Substitutions in an antibody Fv against an Alteribacter KTSC domain-containing protein

Target sequence: MEMEFVQINDQQVKSLAYDDMNQQLHVRYQNGEYLVYYGVKKADYVALQGTADTAGFIDSKIALDYRSERMN

Starting Fv: VH: EVQLLESGGGLVQPGGSLRLSCAASGFTLREYYTSWVRQAPGKGLEWVSAINRRSRSTYYADSVKGRFTISRDNSKNTLYLQMNSLRAEDTAVYYCVKLGQYTINSNPDDDDSWGRGTTVTVSS VL: QSVLTQPPSVSEAPGQRVTIACSGSSSNIGTAHVSWYQQLPGKAPTLLIYYSDYRASGVSDRFSGSKSGTSASLAISGLQSEDEADYYCAAYDSNVGDSVFGGGTKVTVL

Modelled complex:
Amino acid sequence: MEMEFVQINDQQVKSLAYDDMNQQLHVRYQNGEYLVYYGVKKADYVALQGTADTAGFIDSKIALDYRSERMN
Amino acid sequence: EVQLLESGGGLVQPGGSLRLSCAASGFTLREYYTSWVRQAPGKGLEWVSAINRRSRSTYYADSVKGRFTISRDNSKNTLYLQMNSLRAEDTAVYYCVKLGQYTINSNPDDDDSWGRGTTVTVSS
Amino acid sequence: QSVLTQPPSVSEAPGQRVTIACSGSSSNIGTAHVSWYQQLPGKAPTLLIYYSDYRASGVSDRFSGSKSGTSASLAISGLQSEDEADYYCAAYDSNVGDSVFGGGTKVTVL
């Protein structure tokens, strides 16, 4: 199953993709940065999809709970 | 200059306990994903445990789960590994590791750093 | 037993080029970046390569990394006696839930 990036209406986040098989959250930012968060639980991705503040949720929850790497 | 200095290793009998410390300088420990990696004599590297920034999450290898506890003291800028119920296979040099982490506001040149290690020997 | 597979040793004459393979899977190298660490005799490991092909600060351009599919490679050109060390590849693995390492490769300069 291939993941697809979903475009996000946010000042900092451009798009998201969730790789369910590898539990990876892919985040592409408006400034060109591309980060992957590892081991992200499906429930946290679902909560992220439901937020009005995507960048805020990532900074206050995802980045504090999950390890990441910059892909680019 | 980033530095990590491990201490607390030694000789202990099977079933015993040790507490390892990693004194950090040149960076604020709580703002980074930090981990313990060990190396048994003549063997390769093995990840043991990690704590995410601001103590939001802790992680353990299956081989140590339930016996080891990672923790952090922000006032001392120090990472700990409490090791209980030690076994012969826990004999290793234990390294403290700061991993580079990138957020939208992070410095992209923030490299990984390793300490010098502290030796734990579990033997009768 | 290491999750990532490396040859146990490689050797070459001074000035020559060696390469060290690192074989993984879709749960690690296939979706995550590869780091390489150099461990000089009696010393702690130090970061050599991150993001699969970027050199860490102060690392000679004789060292280069690459990644393709589920495999990675470290190359050392112009081999020198100070390059004698153990070299480890590493990557995040989604099954383990953190970093996995290769078994290490001993480089010997003949």

The site centres on the target's stretch from Leu64 to Met71, where a helix gives way to a loop and a strand. In the starting design, CDR-H2 meets Leu64 and Asp65, both chains surround Arg67, and the light chain also reaches Asn22, Gln24 and Tyr38. Binder residues carry the prefix H: or L:, target residues have none, and numbering is sequential along each chain. Every structure and every effect on binding is computed rather than measured. Each trial is compared with the parent sequence, the best design up to that point.

Per the model, binding after H:R56I + L:Y92R drops sharply. The variant has no reliable pose. In the parent sequence, H:Arg56 forms a salt bridge with Asp65, and L:Tyr92 packs against Tyr38 and Arg67. Losing the bridge or placing a positive charge beside Arg67 could be responsible.

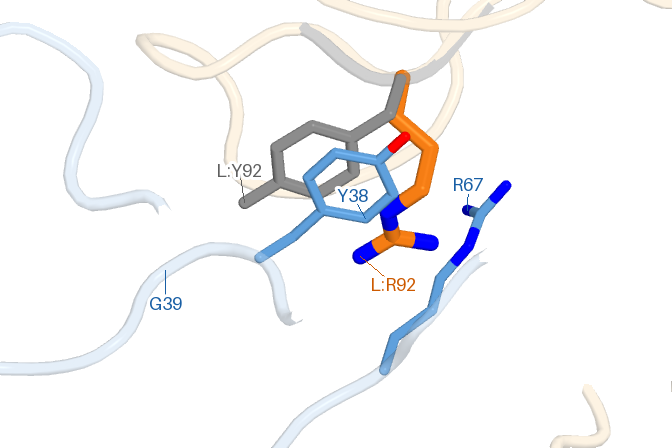
L:Y92R near Tyr38, Gly39 and Arg67, with the variant laid onto the parent pose, the old side chain gray, the new one orange and target residues blue. Throughout, dashed lines are the polar contacts of just the one model drawn; the description keeps to bonds found in a majority of the models.

The binder is next changed by H:R53Y + H:S57R, and the predicted result is severe impairment. The model cannot place this variant with confidence. H:Arg53 only grazes the target, whereas H:Ser57 hydrogen bonds to the Asp65 backbone, a close approach that may leave no room for arginine.

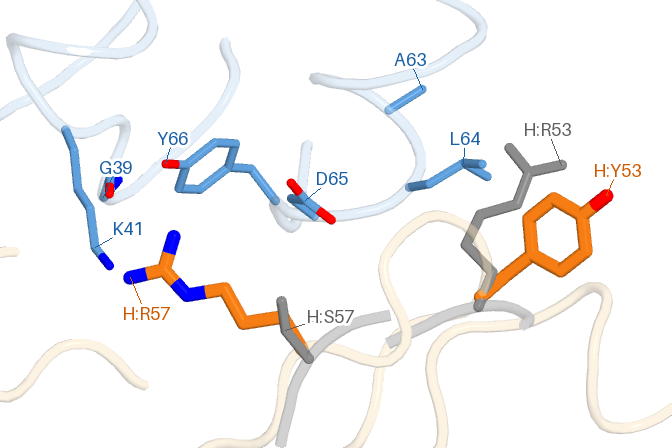
H:S57R and H:R53Y near Ala63 to Tyr66, with the variant laid onto the parent pose.

Once H:N52Q + L:H33L is made, the binder is expected to grip far more loosely. No dependable pose emerges. H:Asn52 hydrogen bonds to the backbone of Leu64 and Asp65, which glutamine might overreach. L:His33 lies against Glu69 and Met71, where leucine would offer no polar group. Either change could do the damage.

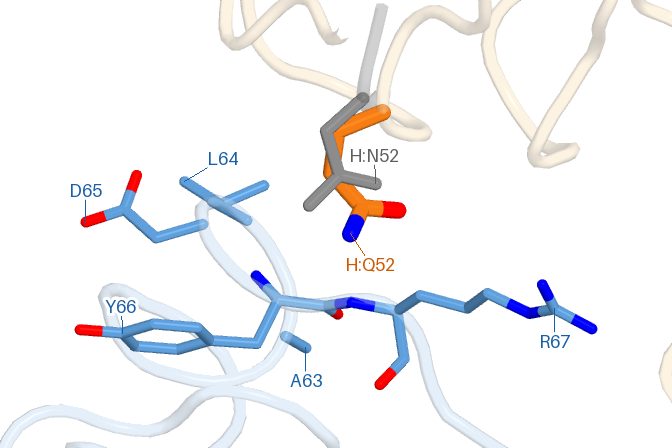
H:N52Q beside the target stretch from Ala63 to Arg67.

Predicted binding after H:I104L is about the same. Leucine keeps the CDR-H3 packing against Tyr29 and also touches Glu33, so this spot seems to accept either isomer. The parent sequence keeps isoleucine.

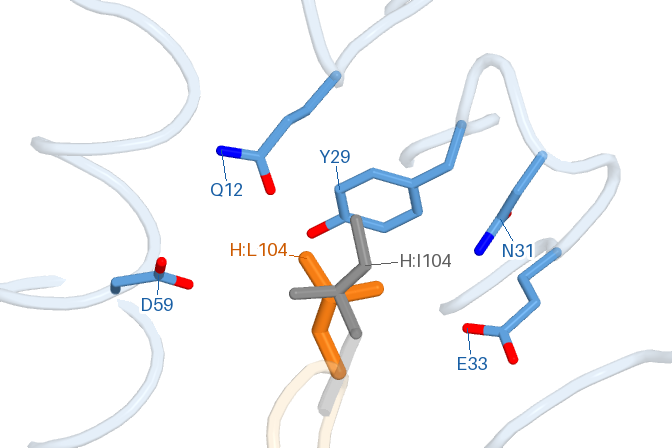
H:I104L with Tyr29, Asn31 and Glu33.

The H:N52R variant is set against the parent sequence, and its modelled binding is far inferior. This substitution alone is enough to leave the pose uncertain. A long, charged side chain probably cannot reproduce the short hydrogen bonds from asparagine to the target backbone.

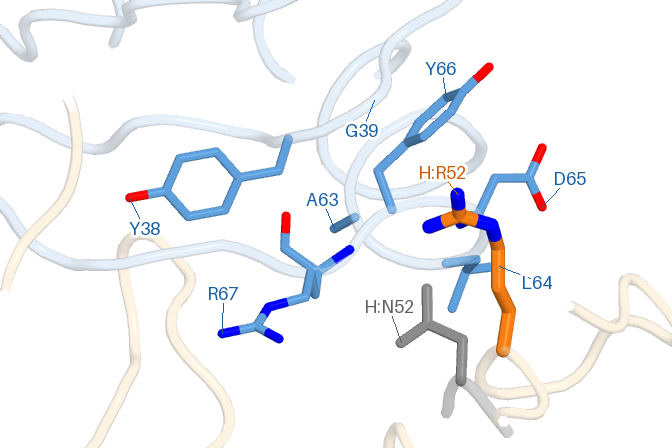
H:N52R near Leu64, Asp65, Tyr66 and Arg67.

H:Y33W + H:N52R + L:Y92F yields a binder predicted to grip much less firmly. Again the pose is unreliable. H:Tyr33 and L:Tyr92 both pack against Arg67 in the parent sequence, but since H:N52R is so harmful by itself, the trial says little about their replacements.

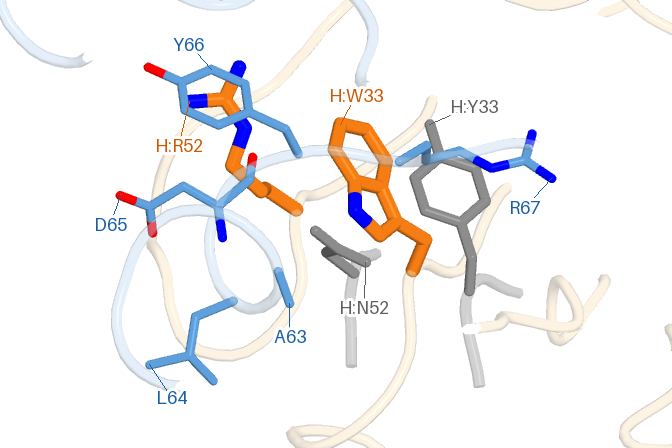
H:N52R and H:Y33W near Ala63 to Arg67.

In the model, H:P108L + L:T31D + L:S99E moves binding steeply downward. There is no trustworthy pose to inspect. L:Thr31 and L:Ser99 hydrogen bond to Gln24 and Arg67 respectively, and carboxylates may suit those positions poorly. H:Pro108 makes no consistent contact but could shape CDR-H3, so the cause stays open.

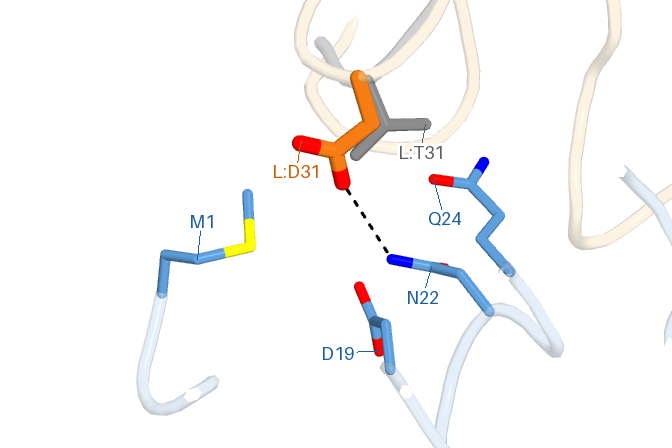
L:T31D near Asp19, Asn22 and Gln24.

The next change is H:Y59V + L:S26G, with no net effect on predicted binding. Valine gives up the hydrogen bond from H:Tyr59 to the Asp65 backbone, while glycine, like serine, only brushes Asn22. That hydrogen bond appears dispensable. Neither substitution is kept.

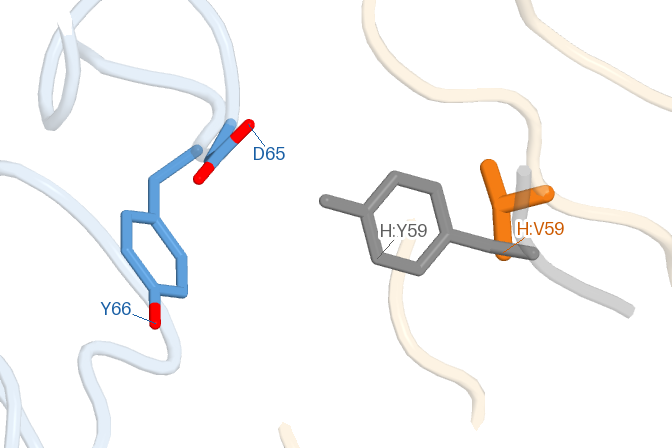
H:Y59V with Asp65 and Tyr66.

With L:H33V + L:S94Y in place, the binder is expected to hold the target more loosely. Its pose is uncertain. Valine may cover Glu69 and Met71 less well than histidine, and tyrosine may be too large where L:Ser94 hydrogen bonds to Asn22. Both replacements of L:His33 have accompanied losses, though neither was tested alone.

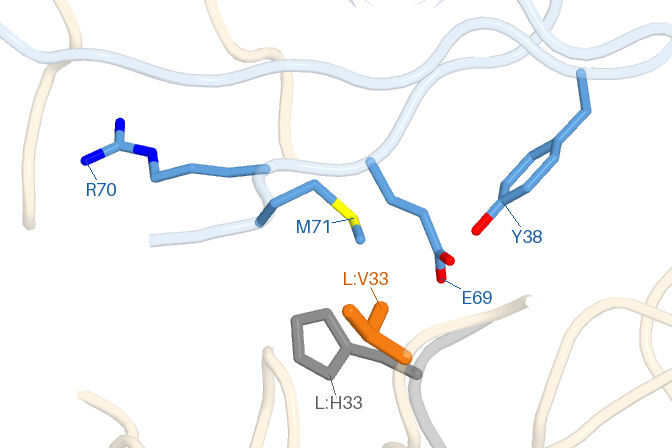
L:H33V with Tyr38, Glu69, Arg70 and Met71.

Computed binding after H:Y33W + L:Y92I is much stronger. The larger ring of H:Trp33 keeps the Arg67 contact and extends to Tyr66. L:Ile92 loses the hydrogen bond to the Gly39 backbone, but packs against Glu69 as well as Tyr38 and Arg67. Nearby, L:Thr31 settles against Gln24 and Val36, while hydrogen bonds from H:Asn52 to Leu64 and from L:Ser94 to Asn22 lapse. A closer fit around Arg67 plausibly outweighs these losses. Both substitutions enter the parent sequence.

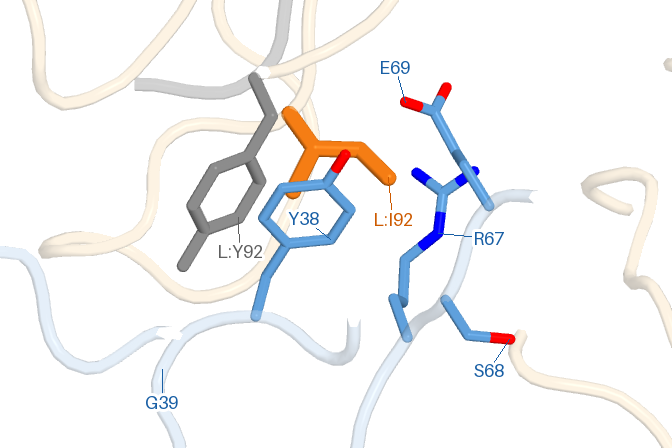
L:Y92I with Tyr38, Gly39 and Arg67 to Glu69.

Set against this parent sequence, the H:I104V + L:I92Y variant is predicted to be far inferior. Valine still packs against Tyr29. The restored tyrosine misses Glu69, L:Thr31 loses its packing, and L:His33 loses a hydrogen bond to the Arg70 backbone. This suggests that the compact isoleucine lets CDR-L1 sit closer, although the valine may share the blame.

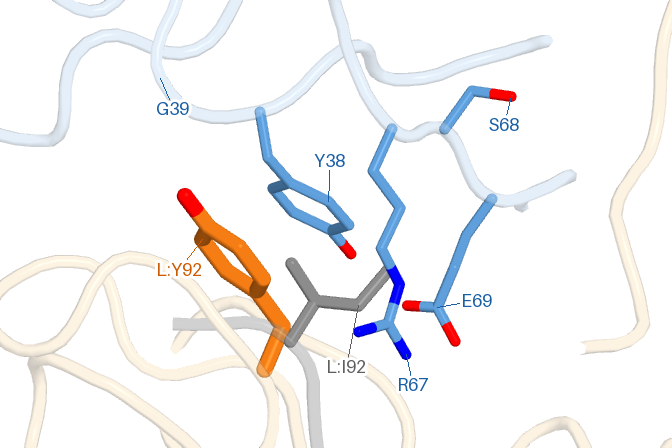
L:I92Y with Tyr38, Gly39 and Arg67 to Glu69.

L:T31S yields a binder that, in the model, grips less firmly. Serine keeps the hydrogen bond to Gln24 and adds one from its backbone to Tyr38, but no longer packs against Gln24 and Val36. The methyl group of threonine appears to be worth more than the added bond.

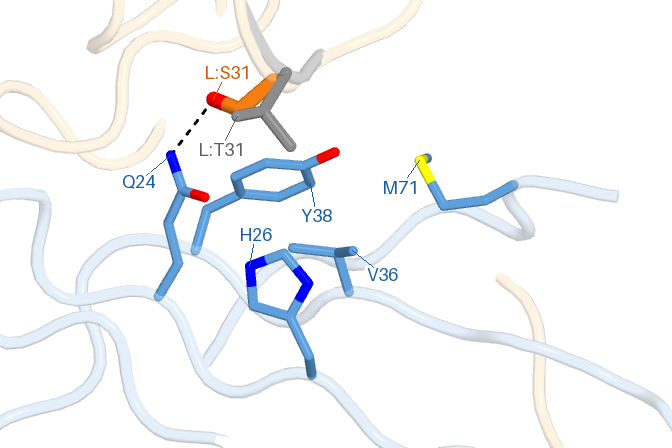
L:T31S with Gln24, Val36 and Tyr38.

Per the model, binding after H:L99Y moves upward. Leucine and tyrosine both pack against Arg67, so the contacts alone do not explain the gain. An aromatic ring may offer a cation–π interaction that leucine cannot. The substitution is carried forward.

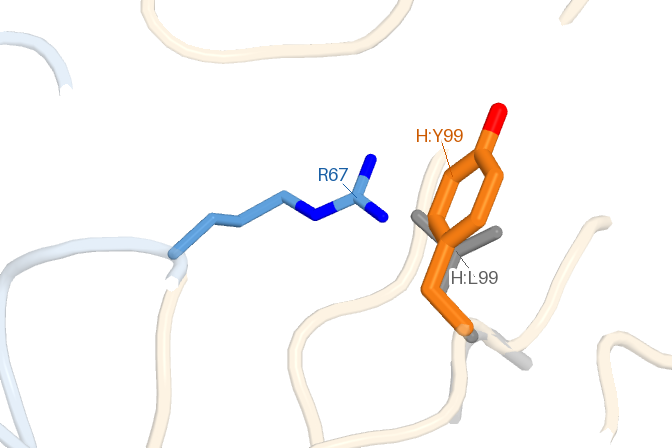
H:L99Y beside Arg67.

The binder is then changed by H:R53M + H:R56S + H:Y102D, and enhancement is predicted. H:Met53 loses a hydrogen bond to Ala63 but keeps the packing and backbone pairing with Leu64. H:Ser56 hydrogen bonds to Asp65, while H:Arg54 takes over the salt bridge, along with the unfavorable proximity to Lys61. H:Asp102 gives up the tyrosine's contacts with Glu33 and Leu35, lies along Glu69 and Arg70, and hydrogen bonds with Ser68 and the Arg70 backbone. H:Gln101 also gains a bond to the Ala63 backbone. CDR-H3 may follow the target strand better, but no single substitution can be credited. All three are kept.

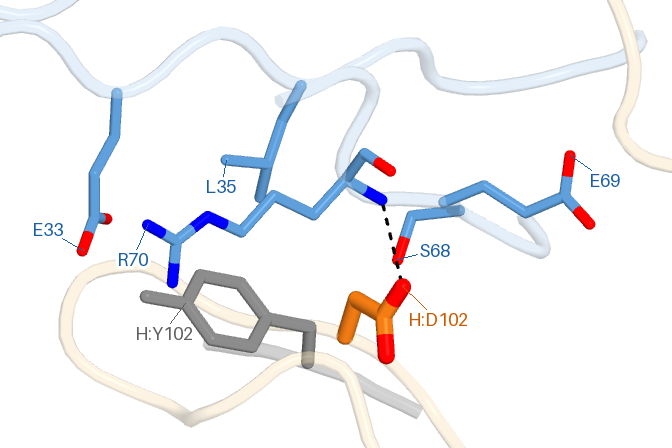
H:Y102D with Glu33, Leu35 and Ser68 to Arg70.

Once H:N107T + L:Y51R is made, the expected grip is about as tight as before. Both original residues merely skim Arg70. Threonine makes no lasting contact, and arginine hydrogen bonds to the Arg70 backbone, a gain perhaps offset by the like charges. The parent sequence stands.

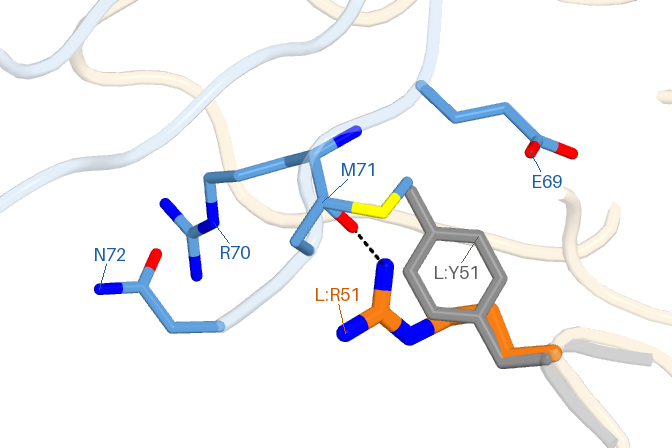
L:Y51R near Glu69 to Asn72.

The best design overall carries H:Y33W + H:R53M + H:R56S + H:L99Y + H:Y102D + L:Y92I. Its modelled interface is confident, and it is predicted to bind far better than the starting design.

Final Fv: VH: EVQLLESGGGLVQPGGSLRLSCAASGFTLREYWTSWVRQAPGKGLEWVSAINMRSSSTYYADSVKGRFTISRDNSKNTLYLQMNSLRAEDTAVYYCVKYGQDTINSNPDDDDSWGRGTTVTVSS VL: QSVLTQPPSVSEAPGQRVTIACSGSSSNIGTAHVSWYQQLPGKAPTLLIYYSDYRASGVSDRFSGSKSGTSASLAISGLQSEDEADYYCAAIDSNVGDSVFGGGTKVTVL

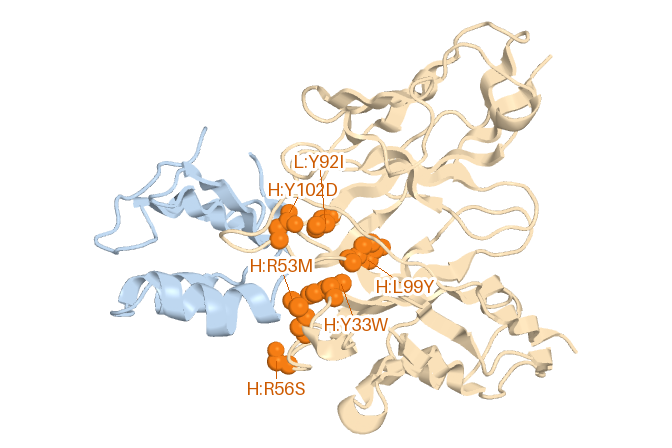
The final complex, with the target pale blue, the binder pale orange and the side chains that differ from the start as orange spheres.

The predictions favor a binder that encloses Arg67, with aromatic rings at H:Trp33 and H:Tyr99, a compact branched side chain at L:Ile92, and polar partners in L:Asp98 and L:Ser99. They favor short polar residues at H:Asn52 and H:Ser56 facing Asp65, with H:Arg54 supplying the salt bridge. H:Gln101 and H:Asp102 add hydrogen bonds along the stretch from Ala63 to Arg70. On the flanks, the best design keeps L:Thr31 for both its hydroxyl and its methyl, L:His33 against Glu69 and Met71, and an aliphatic residue such as H:Ile104 on Tyr29.

The clearest things to avoid are arginine in place of H:Asn52 and serine in place of L:Thr31. Tyrosine or arginine in place of L:Ile92, bulk at H:Ser57 or L:Ser94, aliphatic replacements for L:His33, and acids at L:Thr31 or L:Ser99 are also suspect, though they were tested only in combinations. An extra hydrogen bond does not by itself ensure better predicted binding, particularly when it costs packing.